The target was a DUF1259 domain-containing protein from Bacillaceae.

Target sequence: MIENMAINEESIHKTGRALCLGRVALLQKEVTEFVATIIKQGIIVSSIHNEWLCDDPNLIYVNIEDVDDPLNFAKKVRRALCK

Starting minibinder sequence: QSLDEIAAELRRQYPNRRVFLVPPIRGLGGEDEDEPRRSVQFVFEPLNEDEDEEGLMSDEEFDAAVKRIFQ

Co-folded model of the target and the binder:
């Protein structure tokens, strides 16, 4: 018998599982803590790079991906951004 | 290129994906009011086995939920 704990009450109003892609623009000093938190949450960091095509100075773009409920994914990302 | 233009193009190219751009978050490491352009873009592609899932959130409810998570 397999009962998946991921289907608790918080899962009741999720939008179903999705491929979740995120692109997060951060200041360089923010990248290390963000990435560490994201990895602890089980989210894959697919790339980290600067974007010279933007007018914004010194932003680092962290691309992330996971298969998850989109609202869960968004919560994980917000938690990693807001400390 | 503005974030609105990018989102519109992504929605046009991928009509079955939910594209959401989070507005700049003022609390992210910022004591400066220089308005650094911190941003988050999400693209979600449902892994629907059942294309007729009618009980799921509407696009409007989903957008509101994501906004509330970040605000």
């Amino acid at each position: 018998m397999i009962e998946n704990m991921a289907i608790n009450e918080e899962s009741i109003h999720k939008t179903g599982r999705a491929l979740c892609l995120g692109r997060v623009a951060l200041l360089q000093k923010e990248v290390t803590e963000f990435v560490a938190t994201i990895i602890k949450q089980g989210i894959i960091v697919s790339s980290i790079h600067n974007e010279w095509l933007c007018d914004d100075p010194n932003l680092i773009y962290v691309n992330i991906e996971d298969v998850d409920d989109p609202l869960n994914f968004a919560k994980k990302v917000r938690r990693a951004l807001c400390k | 290129q503005s974030l609105d233009e990018i989102a519109a193009e992504l929605r046009r190219q991928y009509p079955n994906r939910r594209v959401f751009l989070v507005p700049p978050i003022r609390g992210l490491g910022g004591e400066d009011e220089d308005e650094p352009r911190r941003s988050v873009q999400f693209v979600f592609e449902p892994l629907n086995e059942d294309e007729d899932e009618e009980g799921l959130m509407s696009d409007e409810e989903f957008d509101a939920a994501v906004k509330r998570i970040f605000q």

All structures and binding effects reported here were computed and would need experimental confirmation.

## Variant 1

The binder received V40D, Q41E and F44W in its second strand. V40 had packed against target V24, Q41 had shared a backbone hydrogen bond with target R23, and F44 had contacted target C20, P70 and F73. With these replacements, predicted affinity fell, and the starting design remained the baseline. The variant could not be placed reliably, possibly because aspartate put a charge against a nonpolar surface or tryptophan was too bulky.

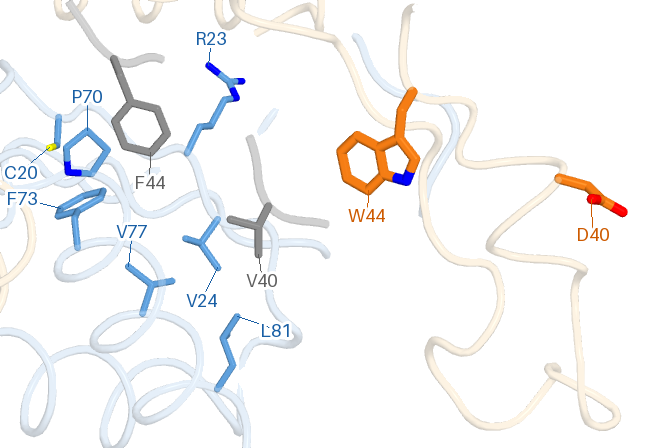
F44W and V40D are overlaid on the earlier pose, with old side chains gray, new ones orange, and target residues including C20, V24, P70 and F73 blue. The close-ups each come from a single predicted structure, whose polar contacts are dashed; a bond that most other predictions lack is treated as absent in the text.

## Variant 2

F42G and F62W replaced a strand residue lying against target F73, A74 and V77 and a second-helix residue lying against target P70 and L71. The prediction classed the pair as affinity-reducing. No dependable binding mode emerged. Glycine probably removed hydrophobic packing and loosened the strand, although the tryptophan may also have contributed.

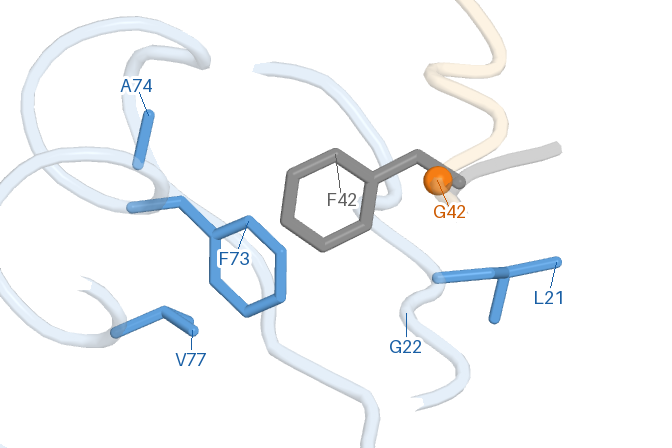
F42G is shown with target F73, A74 and V77.

## Variant 3

F42L was paired with E45M. F42 had packed against target F73, A74 and V77, while E45, further along the strand, had bonded to the backbone of target L19. The change seemed to help predicted binding greatly, and this variant became the baseline.

M45 kept the backbone bond and added packing against target L19, whereas L42 only grazed the target. Binder L3 gained contacts with target G22 and R23, and binder L10 with target L19. Methionine plausibly suited that leucine better than glutamate had, though neither replacement was tested alone.

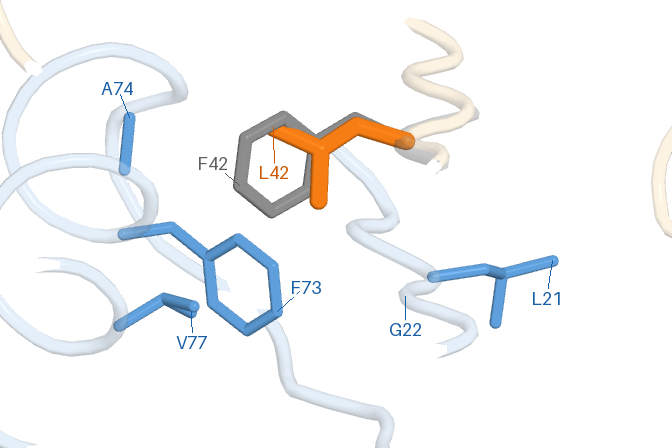
F42L is shown with target L21, G22, F73, A74 and V77.

## Variant 4

S39A altered a strand residue bonded to the backbone of target A25, and E53L a loop residue that grazed target K14. In models of the complex, this variant bound far less favorably than the baseline. The backbone bond survived, but L53 made no lasting contact, the binder shifted, and its L3 and L10 lost their packing. The local contacts did not explain the shift.

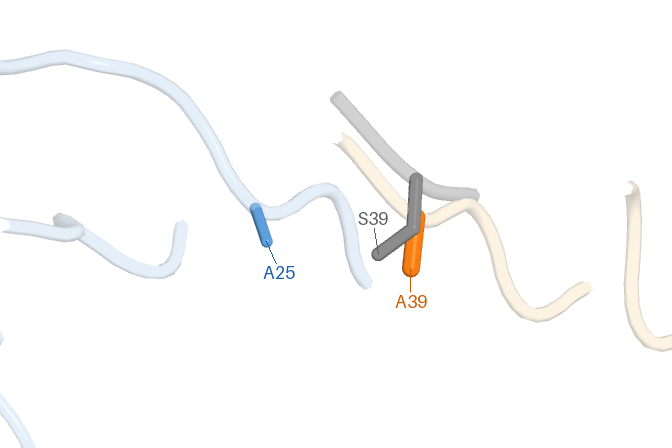
S39A is shown beside target A25.

## Variant 5

L28R and M45R replaced a loop residue packed against target L81 and the strand residue packed against target L19. As a result, predicted affinity decreased sharply. No reliable complex was obtained, consistent with charged side chains being poor partners for these leucines.

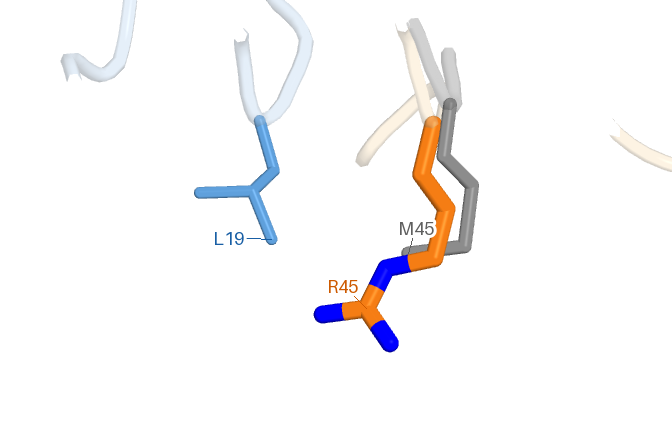
M45R is shown beside target L19.

## Variant 6

L42E was combined with E53D. L42 had lightly touched target L21, G22, F73 and A74, and E53 had grazed target K14. With the binder so modified, its computed affinity fell steeply. Its placement became uncertain, more likely from a carboxylate facing a hydrophobic patch than from the conservative loop replacement.

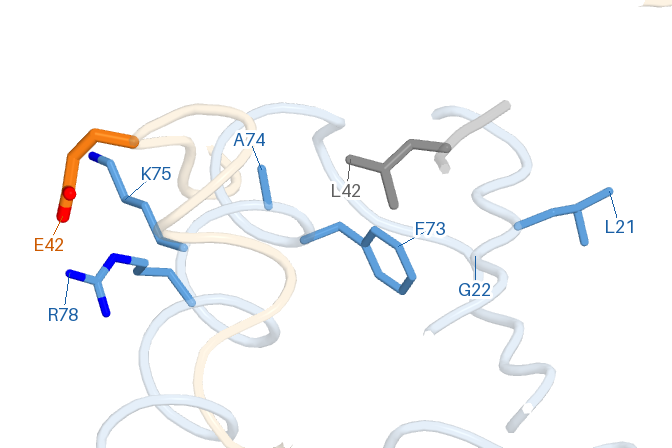
L42E is overlaid on the earlier pose near target L21, G22, F73 and A74.

## Variant 7

R38Q accompanied L42A. Loop residue R38 had formed a salt bridge with target E30, bonded to the backbone of target L81 and packed against target L26, while L42 had made only light contacts. The pair was predicted to be strongly affinity-reducing. No trustworthy pose remained, and either the lost charge pair or the smaller side chain at binder position 42 could have been responsible.

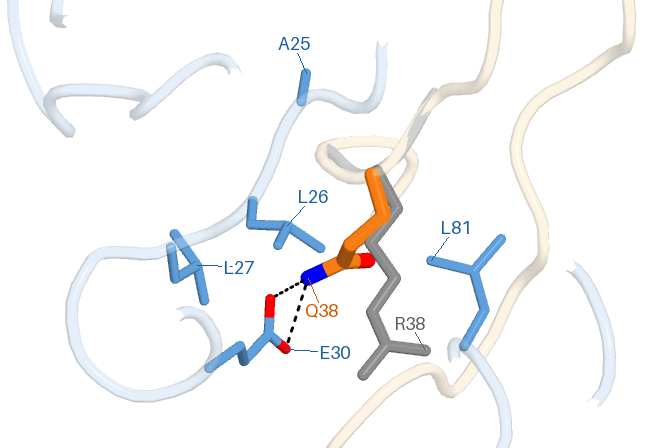
R38Q is shown with target L26, E30 and L81.

## Variant 8

I6T changed a first-helix residue that grazed target L21, and E31D a loop residue with no persistent contact. The change seemed to do little to predicted binding, and the baseline was kept. Contacts were unaltered, suggesting that both positions were peripheral.

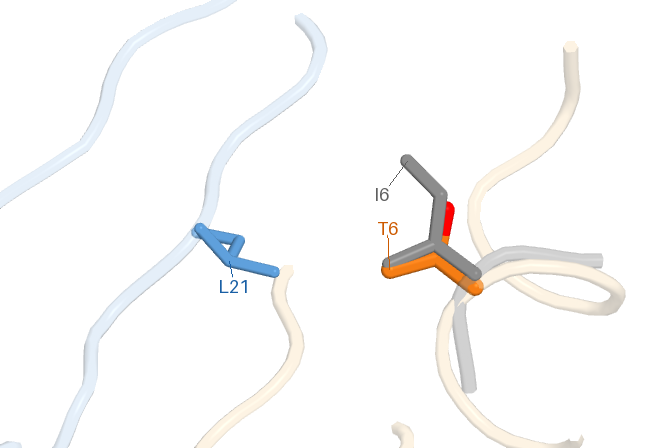
I6T is shown beside target L21.

## Variant 9

L47N was paired with F62A. Loop residue L47 had bonded to the backbone of target R17 and packed against target R17, A18 and V67, while F62 had rested on target P70. The modelled variant bound far less favorably than the baseline. N47 only brushed target R17 and A18, A62 lost steady contact, and the binder moved. Removing two large hydrophobic side chains probably left it poorly anchored.

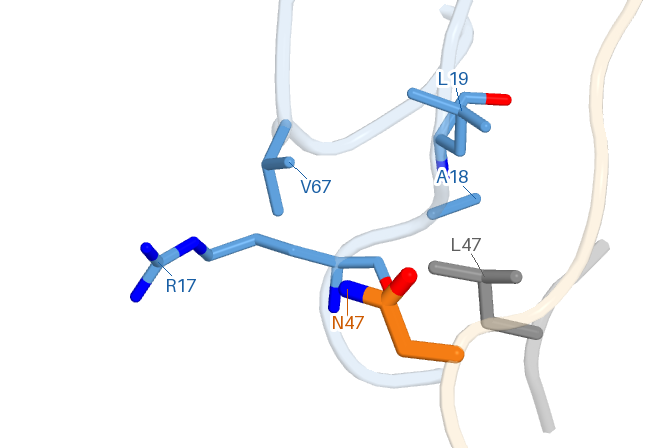
L47N is shown with target R17, A18 and V67.

## Variant 10

S2Y replaced an N-terminal residue that grazed target R23, and F70Q a second-helix residue packed against target A74, V77 and R78. Predicted affinity decreased as a result. Y2 packed against target R23, but Q70 made no stable contact and the pose shifted. The lost aromatic packing on the target helix probably outweighed the new contact.

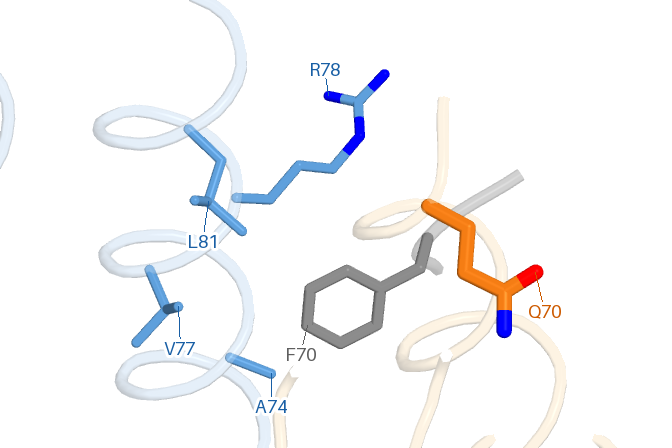
F70Q is shown with target A74, V77, R78 and L81.

## Variant 11

Q41E, L42F and G55D were introduced together. Q41 had bonded to the backbone of target R23, L42 had grazed target L21, G22, F73 and A74, and loop residue G55 had lacked a steady partner. Through these replacements, predicted affinity rose, and the variant became the baseline.

E41 added a salt bridge with target R23, the restored F42 packed against target G22, F73, A74 and V77, and D55 brushed target H13 and K14. Fuller packing and charge pairing were both plausible contributors. The result also hinted that E45M had driven the gain in variant 3.

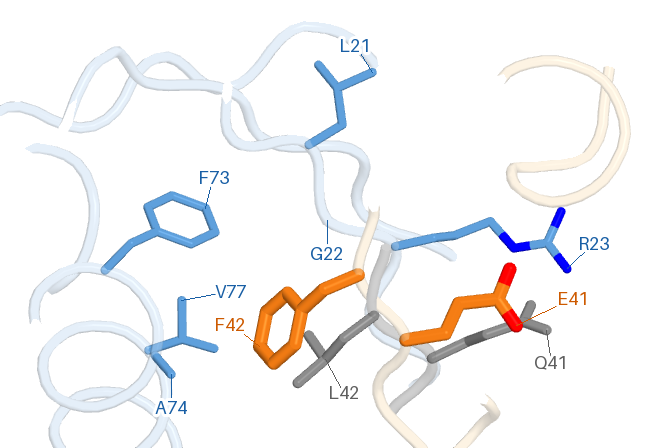
L42F and Q41E are shown with target G22, R23, F73, A74 and V77.

## Variant 12

E41S and L47M replaced the salt-bridge partner of target R23 and the loop residue packed against target A18. The prediction classed this variant as strongly affinity-reducing. Both backbone bonds persisted, the salt bridge disappeared, and M47 contacted target R17, A18 and L19. Lost charge pairing or the greater flexibility of methionine may have mattered, but the contacts did not account for so large a drop.

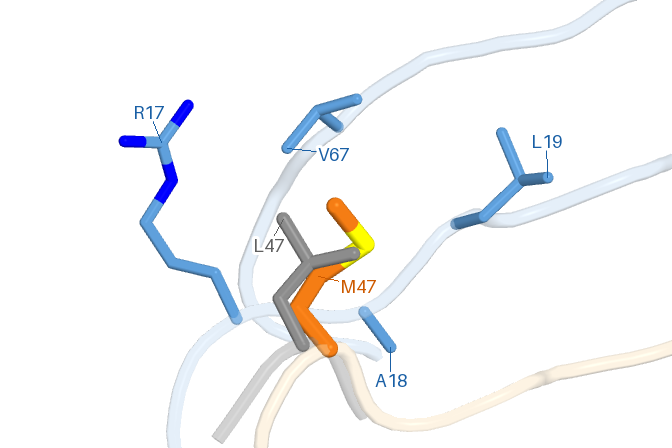
L47M is shown with target R17, A18, L19 and V67.

## Variant 13

S39T, E41Q and P46N all lay in the second strand. S39 had bonded to the backbone of target A25, E41 had paired with target R23, and P46 had grazed target T15, R17 and A18. The change seemed to leave predicted binding about the same and was not carried forward. The backbone bonds held without the salt bridge, and N46 made only light contact, so preserved strand pairing may have sufficed.

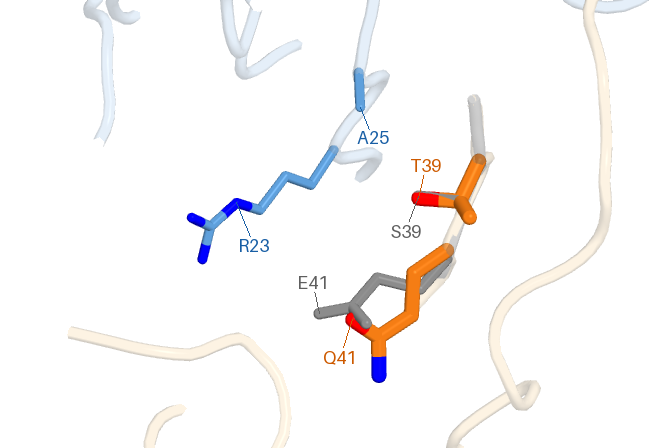
E41Q and S39T are shown with target R23 and A25.

## Variant 14

S39T and E41Q, at the positions paired with target A25 and R23, were next tested without P46N. In the modelled complex, the variant bound about as favorably as the baseline, which was retained. Both backbone bonds again held. P46N therefore appeared neutral and the salt bridge dispensable here, pointing tentatively to F42 as the source of the gain in variant 11.

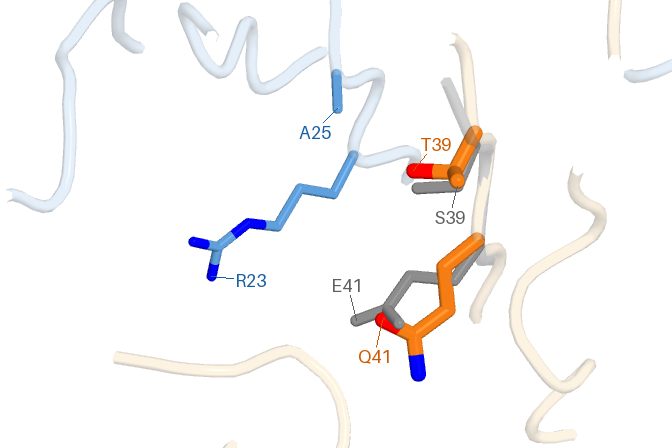
Target R23 and A25 are drawn beside E41Q and S39T.

## Variant 15

N48H in a loop was combined with A65G and V66M in the second helix. N48 had grazed target R17, A65 had packed against target L71, and V66 had brushed target L71 and A74. As a result of these replacements, computed affinity decreased greatly. M66 packed against both target residues, but H48 lost steady contact and G65 scarcely reached target L71. Glycine may also have destabilized the helix, though its effect was not isolated.

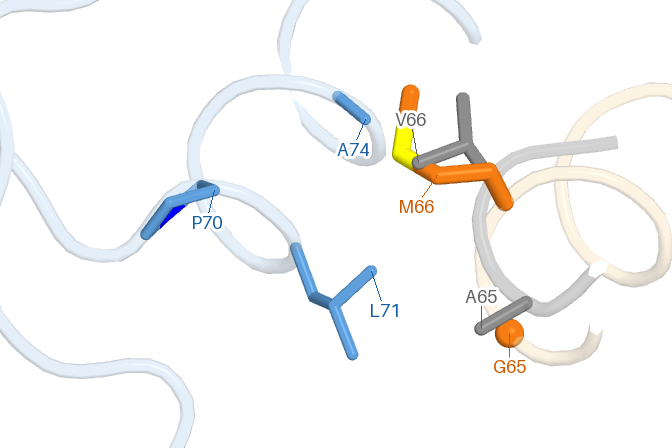
V66M and A65G are shown with target P70, L71 and A74.

## Variant 16

P46T accompanied I69W. P46 had made only light contacts, whereas second-helix residue I69 had packed against target L71, A74, K75 and R78. With these modifications, predicted affinity fell. T46 remained marginal, and W69 kept target K75 and R78 but lost L71 and A74, suggesting that its broad ring fitted this surface less well than isoleucine.

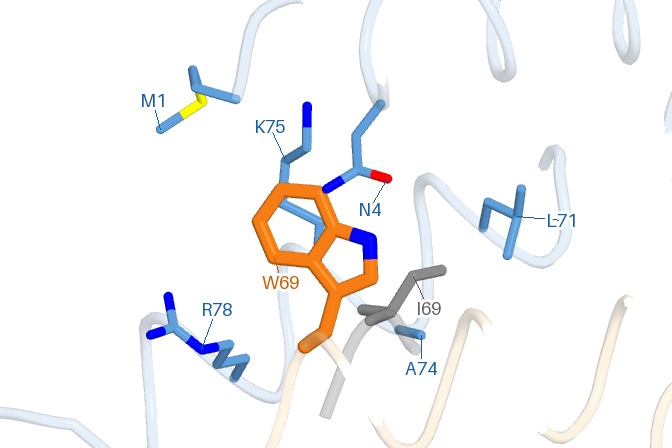
I69W is shown with target L71, A74, K75 and R78.

## Variant 17

S39Y and M45I altered strand residues bonded to the backbones of target A25 and L19, with M45 also packed against the latter. The pair was classed in the prediction as strongly affinity-reducing. Yet I45 kept both interactions, and Y39 added packing against target A25 and Y61 and a hydrogen bond to the latter. The contacts did not explain the loss.

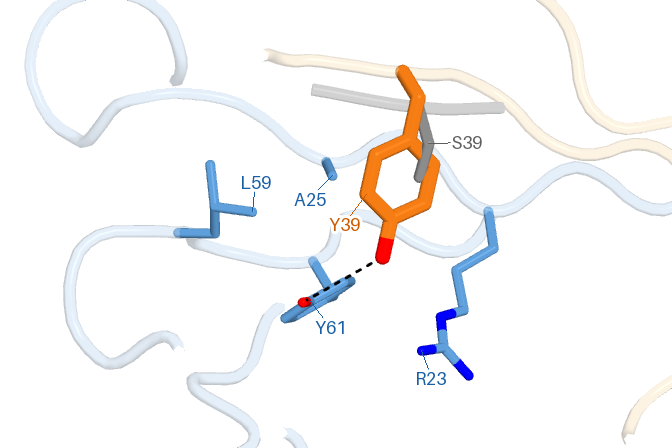
S39Y is shown with target R23, A25, L59 and Y61.

## Final design

Variant 11 was the best design overall. It carried Q41E, E45M and G55D relative to the start and was predicted to bind far better, with a confidently modelled interface.

Final sequence: QSLDEIAAELRRQYPNRRVFLVPPIRGLGGEDEDEPRRSVEFVFMPLNEDEDEEDLMSDEEFDAAVKRIFQ

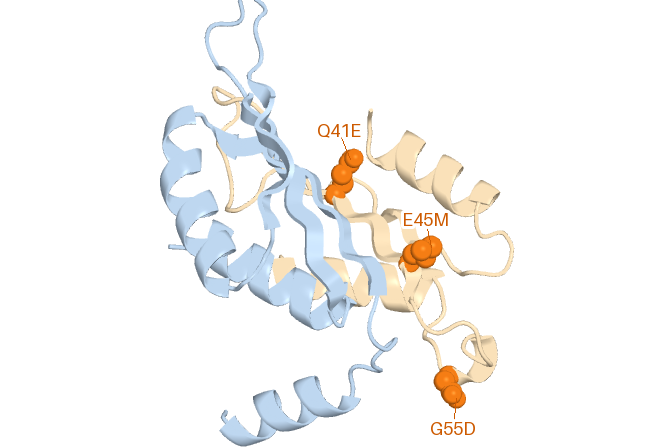
The final complex is shown with the target pale blue, the binder pale orange, and side chains that differ from the start as orange spheres.

## What the predictions favored

The predictions favored a binder strand whose positions 39, 41, 43 and 45, followed by loop position 47, paired through the backbone with target A25, R23, L21, L19 and R17. The preferred binder side chains were serine or threonine at 39, glutamate or glutamine at 41, methionine at 45 and leucine at 47. Nonpolar V40, F42 and F44 on the strand, with F62, A65, I69 and F70 on the second helix, covered the target's strand and adjoining helix, while binder R38 supplied a positive charge for target E30.

Because replacements came in groups, individual preferences remained inferences. The predictions generally disfavored charged or polar residues at hydrophobic contacts, glycine at binder positions 42 and 65, and oversized rings at 39, 44, 62 and 69. Added contacts alone did not ensure better predicted binding.